Student: One arginine on a strand of this target meets several binder residues at once. The target is a nuclear transport factor 2 family protein from an unclassified Pseudomonas.

Target sequence: MLTLQIKIRGFDVMTHRIEQRLAVLEAQQAIQALKHRYCQLCDLHYDADAIALLFTEDASWESGGRGRFVGREAIRTFFLGANQLYPWAAHLVLNAIITVNGDEATGQWRMLMPCNVLRDGQSVGVLQCSEYQERYQCVDGAWLIKCLIVTHRRIESRFTAWE

Starting minibinder: MKNKKLKKAIKSGDPLYIAMMAFKLSKTKEEAYELLKEVIKNDLSKKQIEAIYNLVDYSFDEDLGFDDIDDDDVEDDLIGMYS

Tutor: That is the target's Arg66. All structures here are computed, and each substitution's effect is inferred from a modelled interface rather than measured. Substituted residues are the binder's, and the partners they touch are the target's. Each mutant is compared with the parent, the best design so far.

Student: Asn54 grazes Thr77, and Asp76 forms a salt bridge with Arg119. Is Asn54Asp with Asp76Leu predicted to strengthen or weaken binding?

Tutor: Predicted to weaken it. Asp54 still grazes Thr77, while Leu76 only brushes Arg119 and Ser157. Losing the charge pair is a plausible cause.

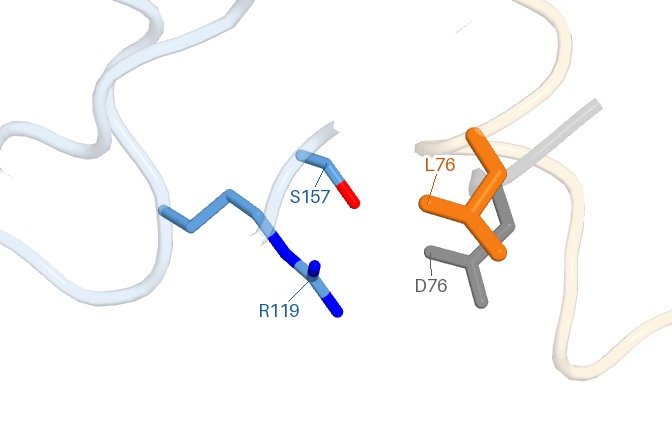
Asp76Leu near Arg119 and Ser157, with the old side chain gray, the new one orange and target residues blue. Throughout, dashed lines are the polar contacts of just the one model drawn; the text counts only contacts that most of the models share.

Student: Asp63 has no steady partner, and Leu64 lies against Gly67, sharing a backbone hydrogen bond. What would you expect from Asn54Lys, Asp63Gln and Leu64Ala?

Tutor: Expect stronger binding, probably. Lys54 pairs with Glu73 despite nearby Arg76, Gln63 hydrogen-bonds to Val70's backbone, and Ala64 meets Phe69. The new polar links may help, and this mutant becomes the parent.

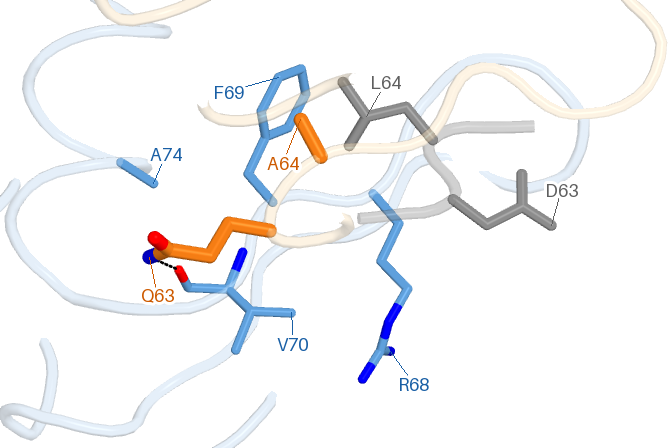
Leu64Ala and Asp63Gln near Arg68, Phe69, Val70 and Ala74, with the old binder laid onto the new pose.

Student: Ser12 skims Gln84, Ile69 touches Arg66, and Met81 touches Arg66, Gly67 and Phe78. How is binding affected by Ser12Gln, Ile69Leu and Met81Tyr?

Tutor: Very negatively, in the prediction. No reliable bound arrangement emerges, so contacts cannot explain it. A rigid ring may fit poorly where flexible methionine sat.

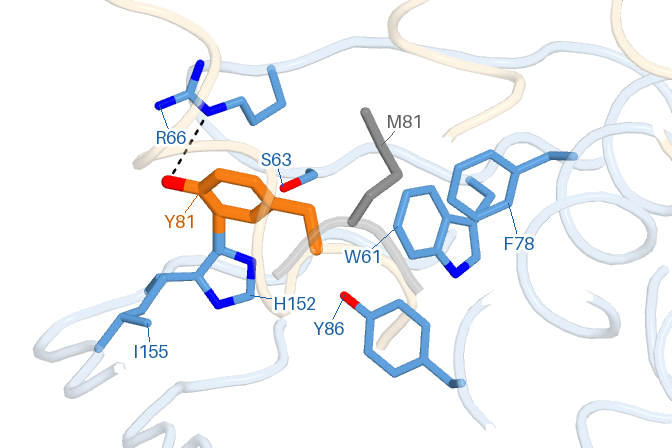
Met81Tyr among Trp61, Ser63, Arg66, Phe78 and Tyr86.

Student: Asp77's backbone bonds to Arg66. Tyr82 nestles among Tyr46, Phe78, Phe79, Leu85 and Tyr86, hydrogen-bonding to Phe78's backbone. Would I regret ordering Asp77Tyr with Tyr82Phe?

Tutor: Probably; predicted binding gets far worse. Tyr77 rests against Arg66, but Phe82 retains only Tyr46 and Tyr86 as partners. The missing hydroxyl may have held the ring in place.

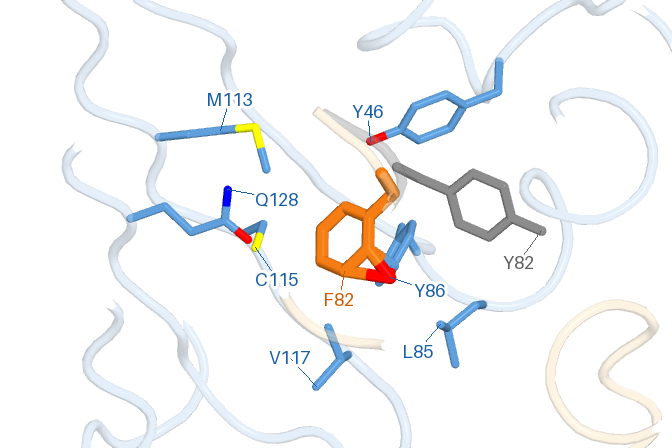
Tyr82Phe near Tyr46, Leu85 and Tyr86.

Student: Leu16 contacts Phe69 and Phe78. With Leu16Phe and Tyr82Phe in that aromatic pocket, would the binder hold on more firmly?

Tutor: No, much less firmly, by prediction. The model finds no convincing placement, leaving no contacts to distinguish the two substitutions.

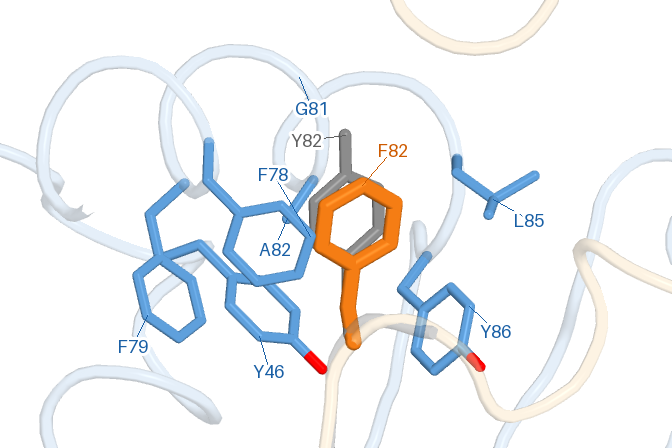
Tyr82Phe with Tyr46, Phe78, Phe79 and Tyr86.

Student: Lys47 has no steady partner. What happens to binding with Lys47Glu and Tyr82Phe?

Tutor: It likely goes down sharply. Glu47 reaches Leu80, while Phe82 shifts toward Trp61 and Arg66, keeping only Phe78 of its former partners. Again, the ring seems poorly anchored.

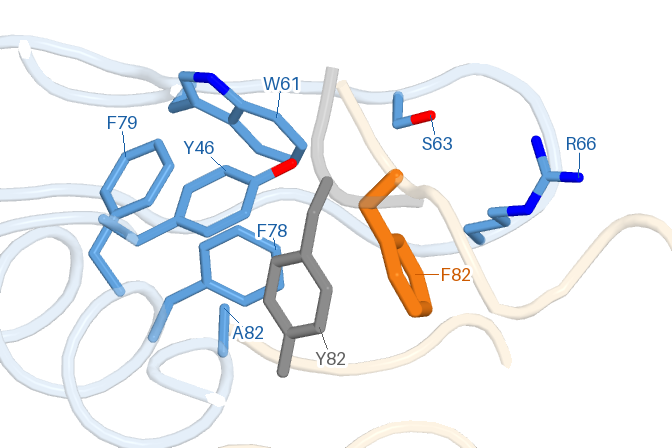
Tyr82Phe near Tyr46, Trp61, Arg66 and Phe78.

Student: Tyr58 lies against Ala74 and Thr77 on a target helix. Is Tyr58Leu with Leu16Phe predicted to strengthen or weaken binding?

Tutor: Predicted to weaken it greatly. Phe16 keeps Phe69 and Phe78, but Leu58 touches only Ala74. Leucine may cover too little of the helix, though the added bulk at 16 could also matter.

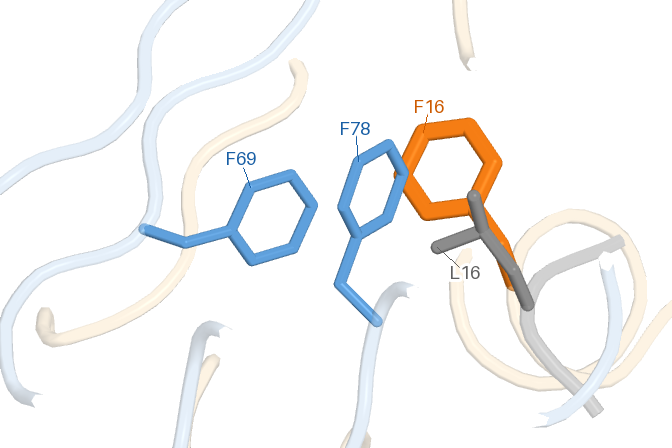
Leu16Phe beside Phe69 and Phe78.

Student: Asp14 brushes Gly81, Gln84 and Leu85. What would you expect from Asp14Ala, plus Lys47Glu at the unpartnered position and Asp77Tyr beside Arg66?

Tutor: Expect stronger binding, probably. Ala14 meets Leu85 and bonds to Gln84 through its backbone. Glu47 pairs with Arg76 and touches Leu80, while Tyr77 leans on Arg66. Each seems a better chemical match, and all three enter the parent. Two appeared earlier alongside Tyr82Phe, casting further suspicion on that substitution.

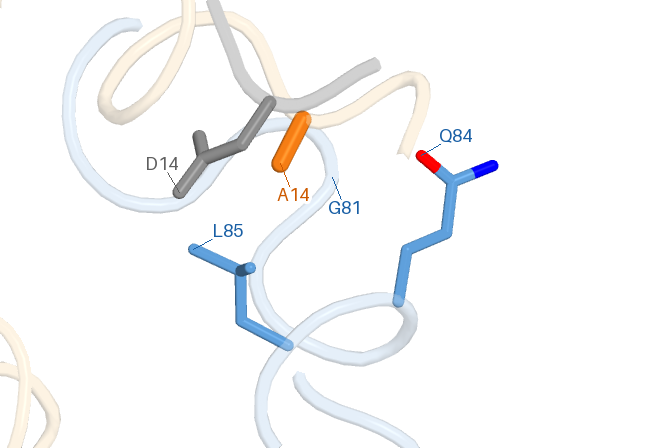
Asp14Ala near Gly81, Gln84 and Leu85.

Student: Lys54 pairs with Glu73, Glu75 touches Arg119 and bonds to Asp120's backbone, and Ile79 contacts Val126. How is binding affected by Lys54Arg, Glu75Thr and Ile79Leu?

Tutor: Negatively, the model suggests. Arg54 keeps the salt bridge, and Leu79 moves to Val117 and bonds to Arg66 through its backbone. Thr75 hardly reaches Arg119, so the shorter, uncharged side chain may be the cost.

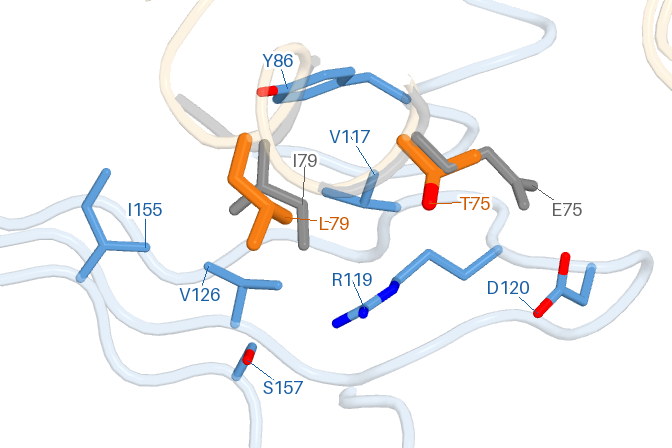
Ile79Leu and Glu75Thr near Val117, Arg119, Asp120 and Val126.

Student: Ala14 touches Gln84 and Leu85, while Val56 and Asp73 have no steady partners. Would I regret ordering Ala14Asn, Val56Ala and Asp73Asn?

Tutor: Probably; predicted binding gets worse. Asn14 keeps Leu85 and trades the Gln84 bond for one to Gly81's backbone. The other two remain out of contact, so the interface offers no clear explanation.

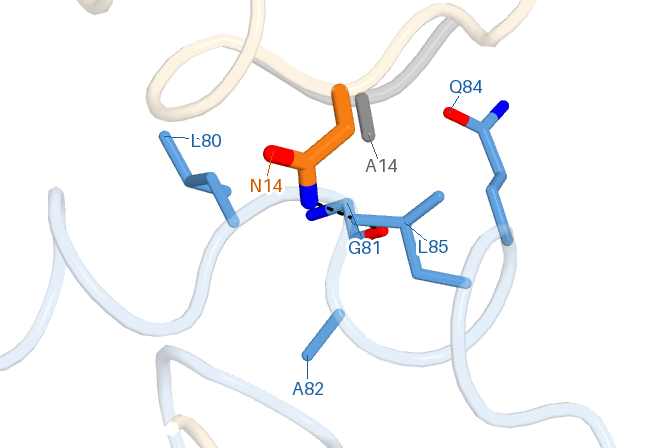
Ala14Asn near Gly81, Gln84 and Leu85.

Student: Ala51 skims Thr77 and Leu80, and Ala64 skims Arg66 through Arg68. Would Ala51Ile with Ala64Val hold on more firmly?

Tutor: No, about as firmly as before, by prediction. Ile51 meets Leu80, but the binder's Glu47 loses that contact, perhaps cancelling the gain. Val64 only grazes Arg66. The parent stays.

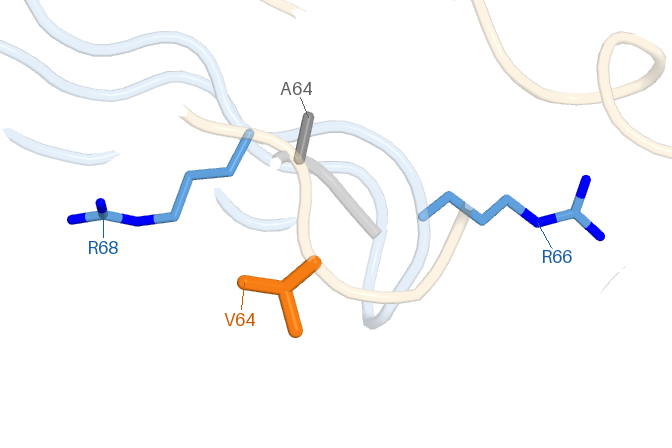
Ala64Val beside Arg66 and Arg68.

Student: Pro15 brushes Leu80 and Gly81, and Tyr58 now covers Phe69, Ala74 and Thr77. What happens to binding with Pro15Leu and Tyr58Arg?

Tutor: It likely falls a long way. Leu15 reaches Leu80, but Arg58 keeps only Ala74. Like leucine, arginine may be a poor replacement for a broad ring, although losing proline could also disturb the binder's helix.

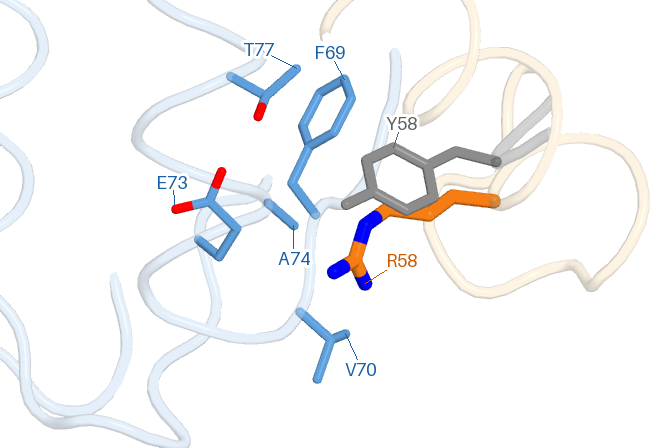
Tyr58Arg near Phe69, Glu73, Ala74 and Thr77.

Student: Ala64 makes only glancing contacts, and Tyr77 leans on Arg66. Is Ala64Lys with Tyr77Phe predicted to strengthen or weaken binding?

Tutor: Predicted to strengthen it, giving a new parent. Lys64 has no steady partner. Phe77 stays against Arg66 and adds a backbone hydrogen bond to it, and the binder's Gln63 bonds to Arg68's backbone. An aromatic face suits arginine's flat, charged group, apparently without needing a hydroxyl, but neither substitution earns sole credit.

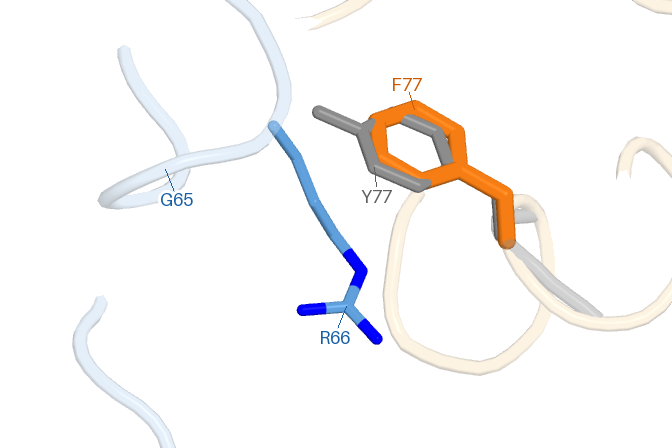
Tyr77Phe beside Gly65 and Arg66.

Student: Ala19 has no steady partner, Phe77 holds Arg66, and Tyr82 still bonds to Phe78's backbone. What would you expect from Ala19Gly, Phe77Tyr and Tyr82Phe?

Tutor: Expect much weaker binding, likely. Tyr77 keeps Arg66, but the binder's Phe66 and Ile79 lose it. Phe82 stays in the pocket without the hydroxyl bond. Gly19 makes no steady contact and may loosen its own helix.

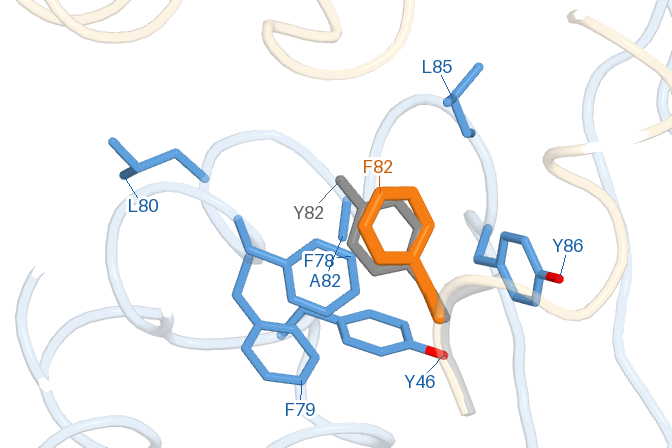
Tyr82Phe among Tyr46, Phe78, Phe79 and Tyr86.

Student: Tyr58 still spans Phe69, Ala74 and Thr77, and Lys64 is unpartnered. How is binding affected by Tyr58Leu, Lys64Ala and Tyr82Phe?

Tutor: Negatively, in the prediction. Leu58 merely skims Phe69 and Ala74, Ala64 brushes Arg66 and Gly67, and Phe82 lacks the bond to Phe78. Either lost tyrosine could be responsible.

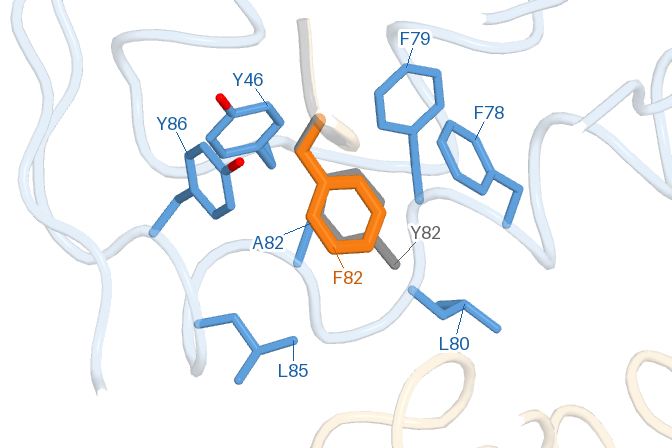
Tyr82Phe near Tyr46, Phe78, Ala82 and Leu85.

Student: Glu38 has no steady target contact. Would I regret ordering Glu38Lys with Tyr82Phe in the pocket?

Tutor: Probably; predicted binding gets worse. Lys38 is also out of contact. Phe82 keeps the ring's neighbors and adds Leu85, but cannot bond to Phe78's backbone. This is the clearest hint that the hydroxyl matters, though the charge reversal could act indirectly.

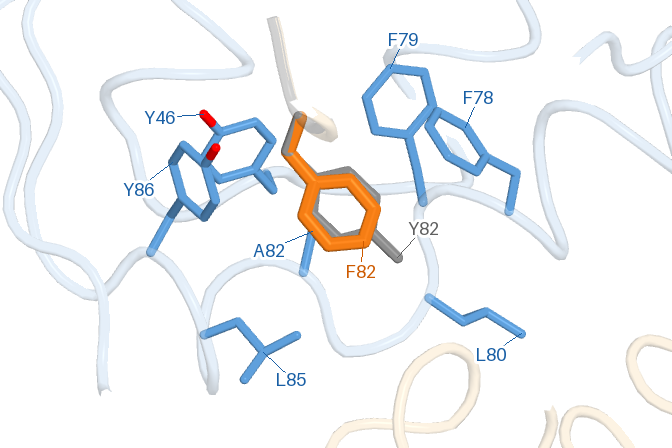
Tyr82Phe with Phe78, Phe79, Leu85 and Tyr86.

Student: Which design comes out best, then?

Tutor: The parent carrying Asp14Ala, Lys47Glu, Asn54Lys, Asp63Gln, Leu64Lys and Asp77Phe. Its modelled interface is confident, and its predicted binding is far better than the starting design's.

Final sequence: MKNKKLKKAIKSGAPLYIAMMAFKLSKTKEEAYELLKEVIKNDLSKEQIEAIYKLVDYSFDEQKGFDDIDDDDVEDFLIGMYS

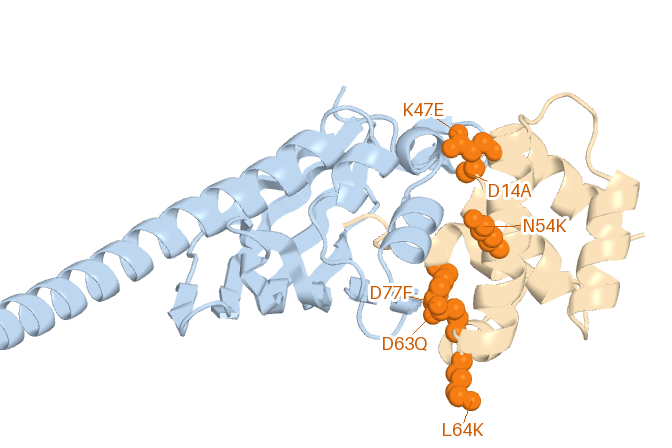
The final complex, with the target pale blue, the binder pale orange and side chains that differ from the start as orange spheres.

Student: What does this target want from a binder?

Tutor: The predictions favor an anchored tail. The binder's Tyr82 fills the aromatic pocket and bonds to Phe78's backbone, with Met81 beside it, while the backbones of Gly80 and Ser83 bond to target tyrosines and histidines.

Along the target's helical face, they favor a broad ring at binder position 58, leucine at 16, and alanine at 14 against Leu85. At 77, they favor phenylalanine against Arg66. Complementary charges complete the interface: the binder's Glu47 with Arg76, Lys54 with Glu73, and Glu75 and Asp76 near Arg119.

They disfavor removing Tyr82's hydroxyl, replacing Tyr58 with leucine or arginine, putting larger rings at 16 or 81, and stripping the acids facing Arg119. Every mutant combines substitutions, so each of these preferences remains an inference.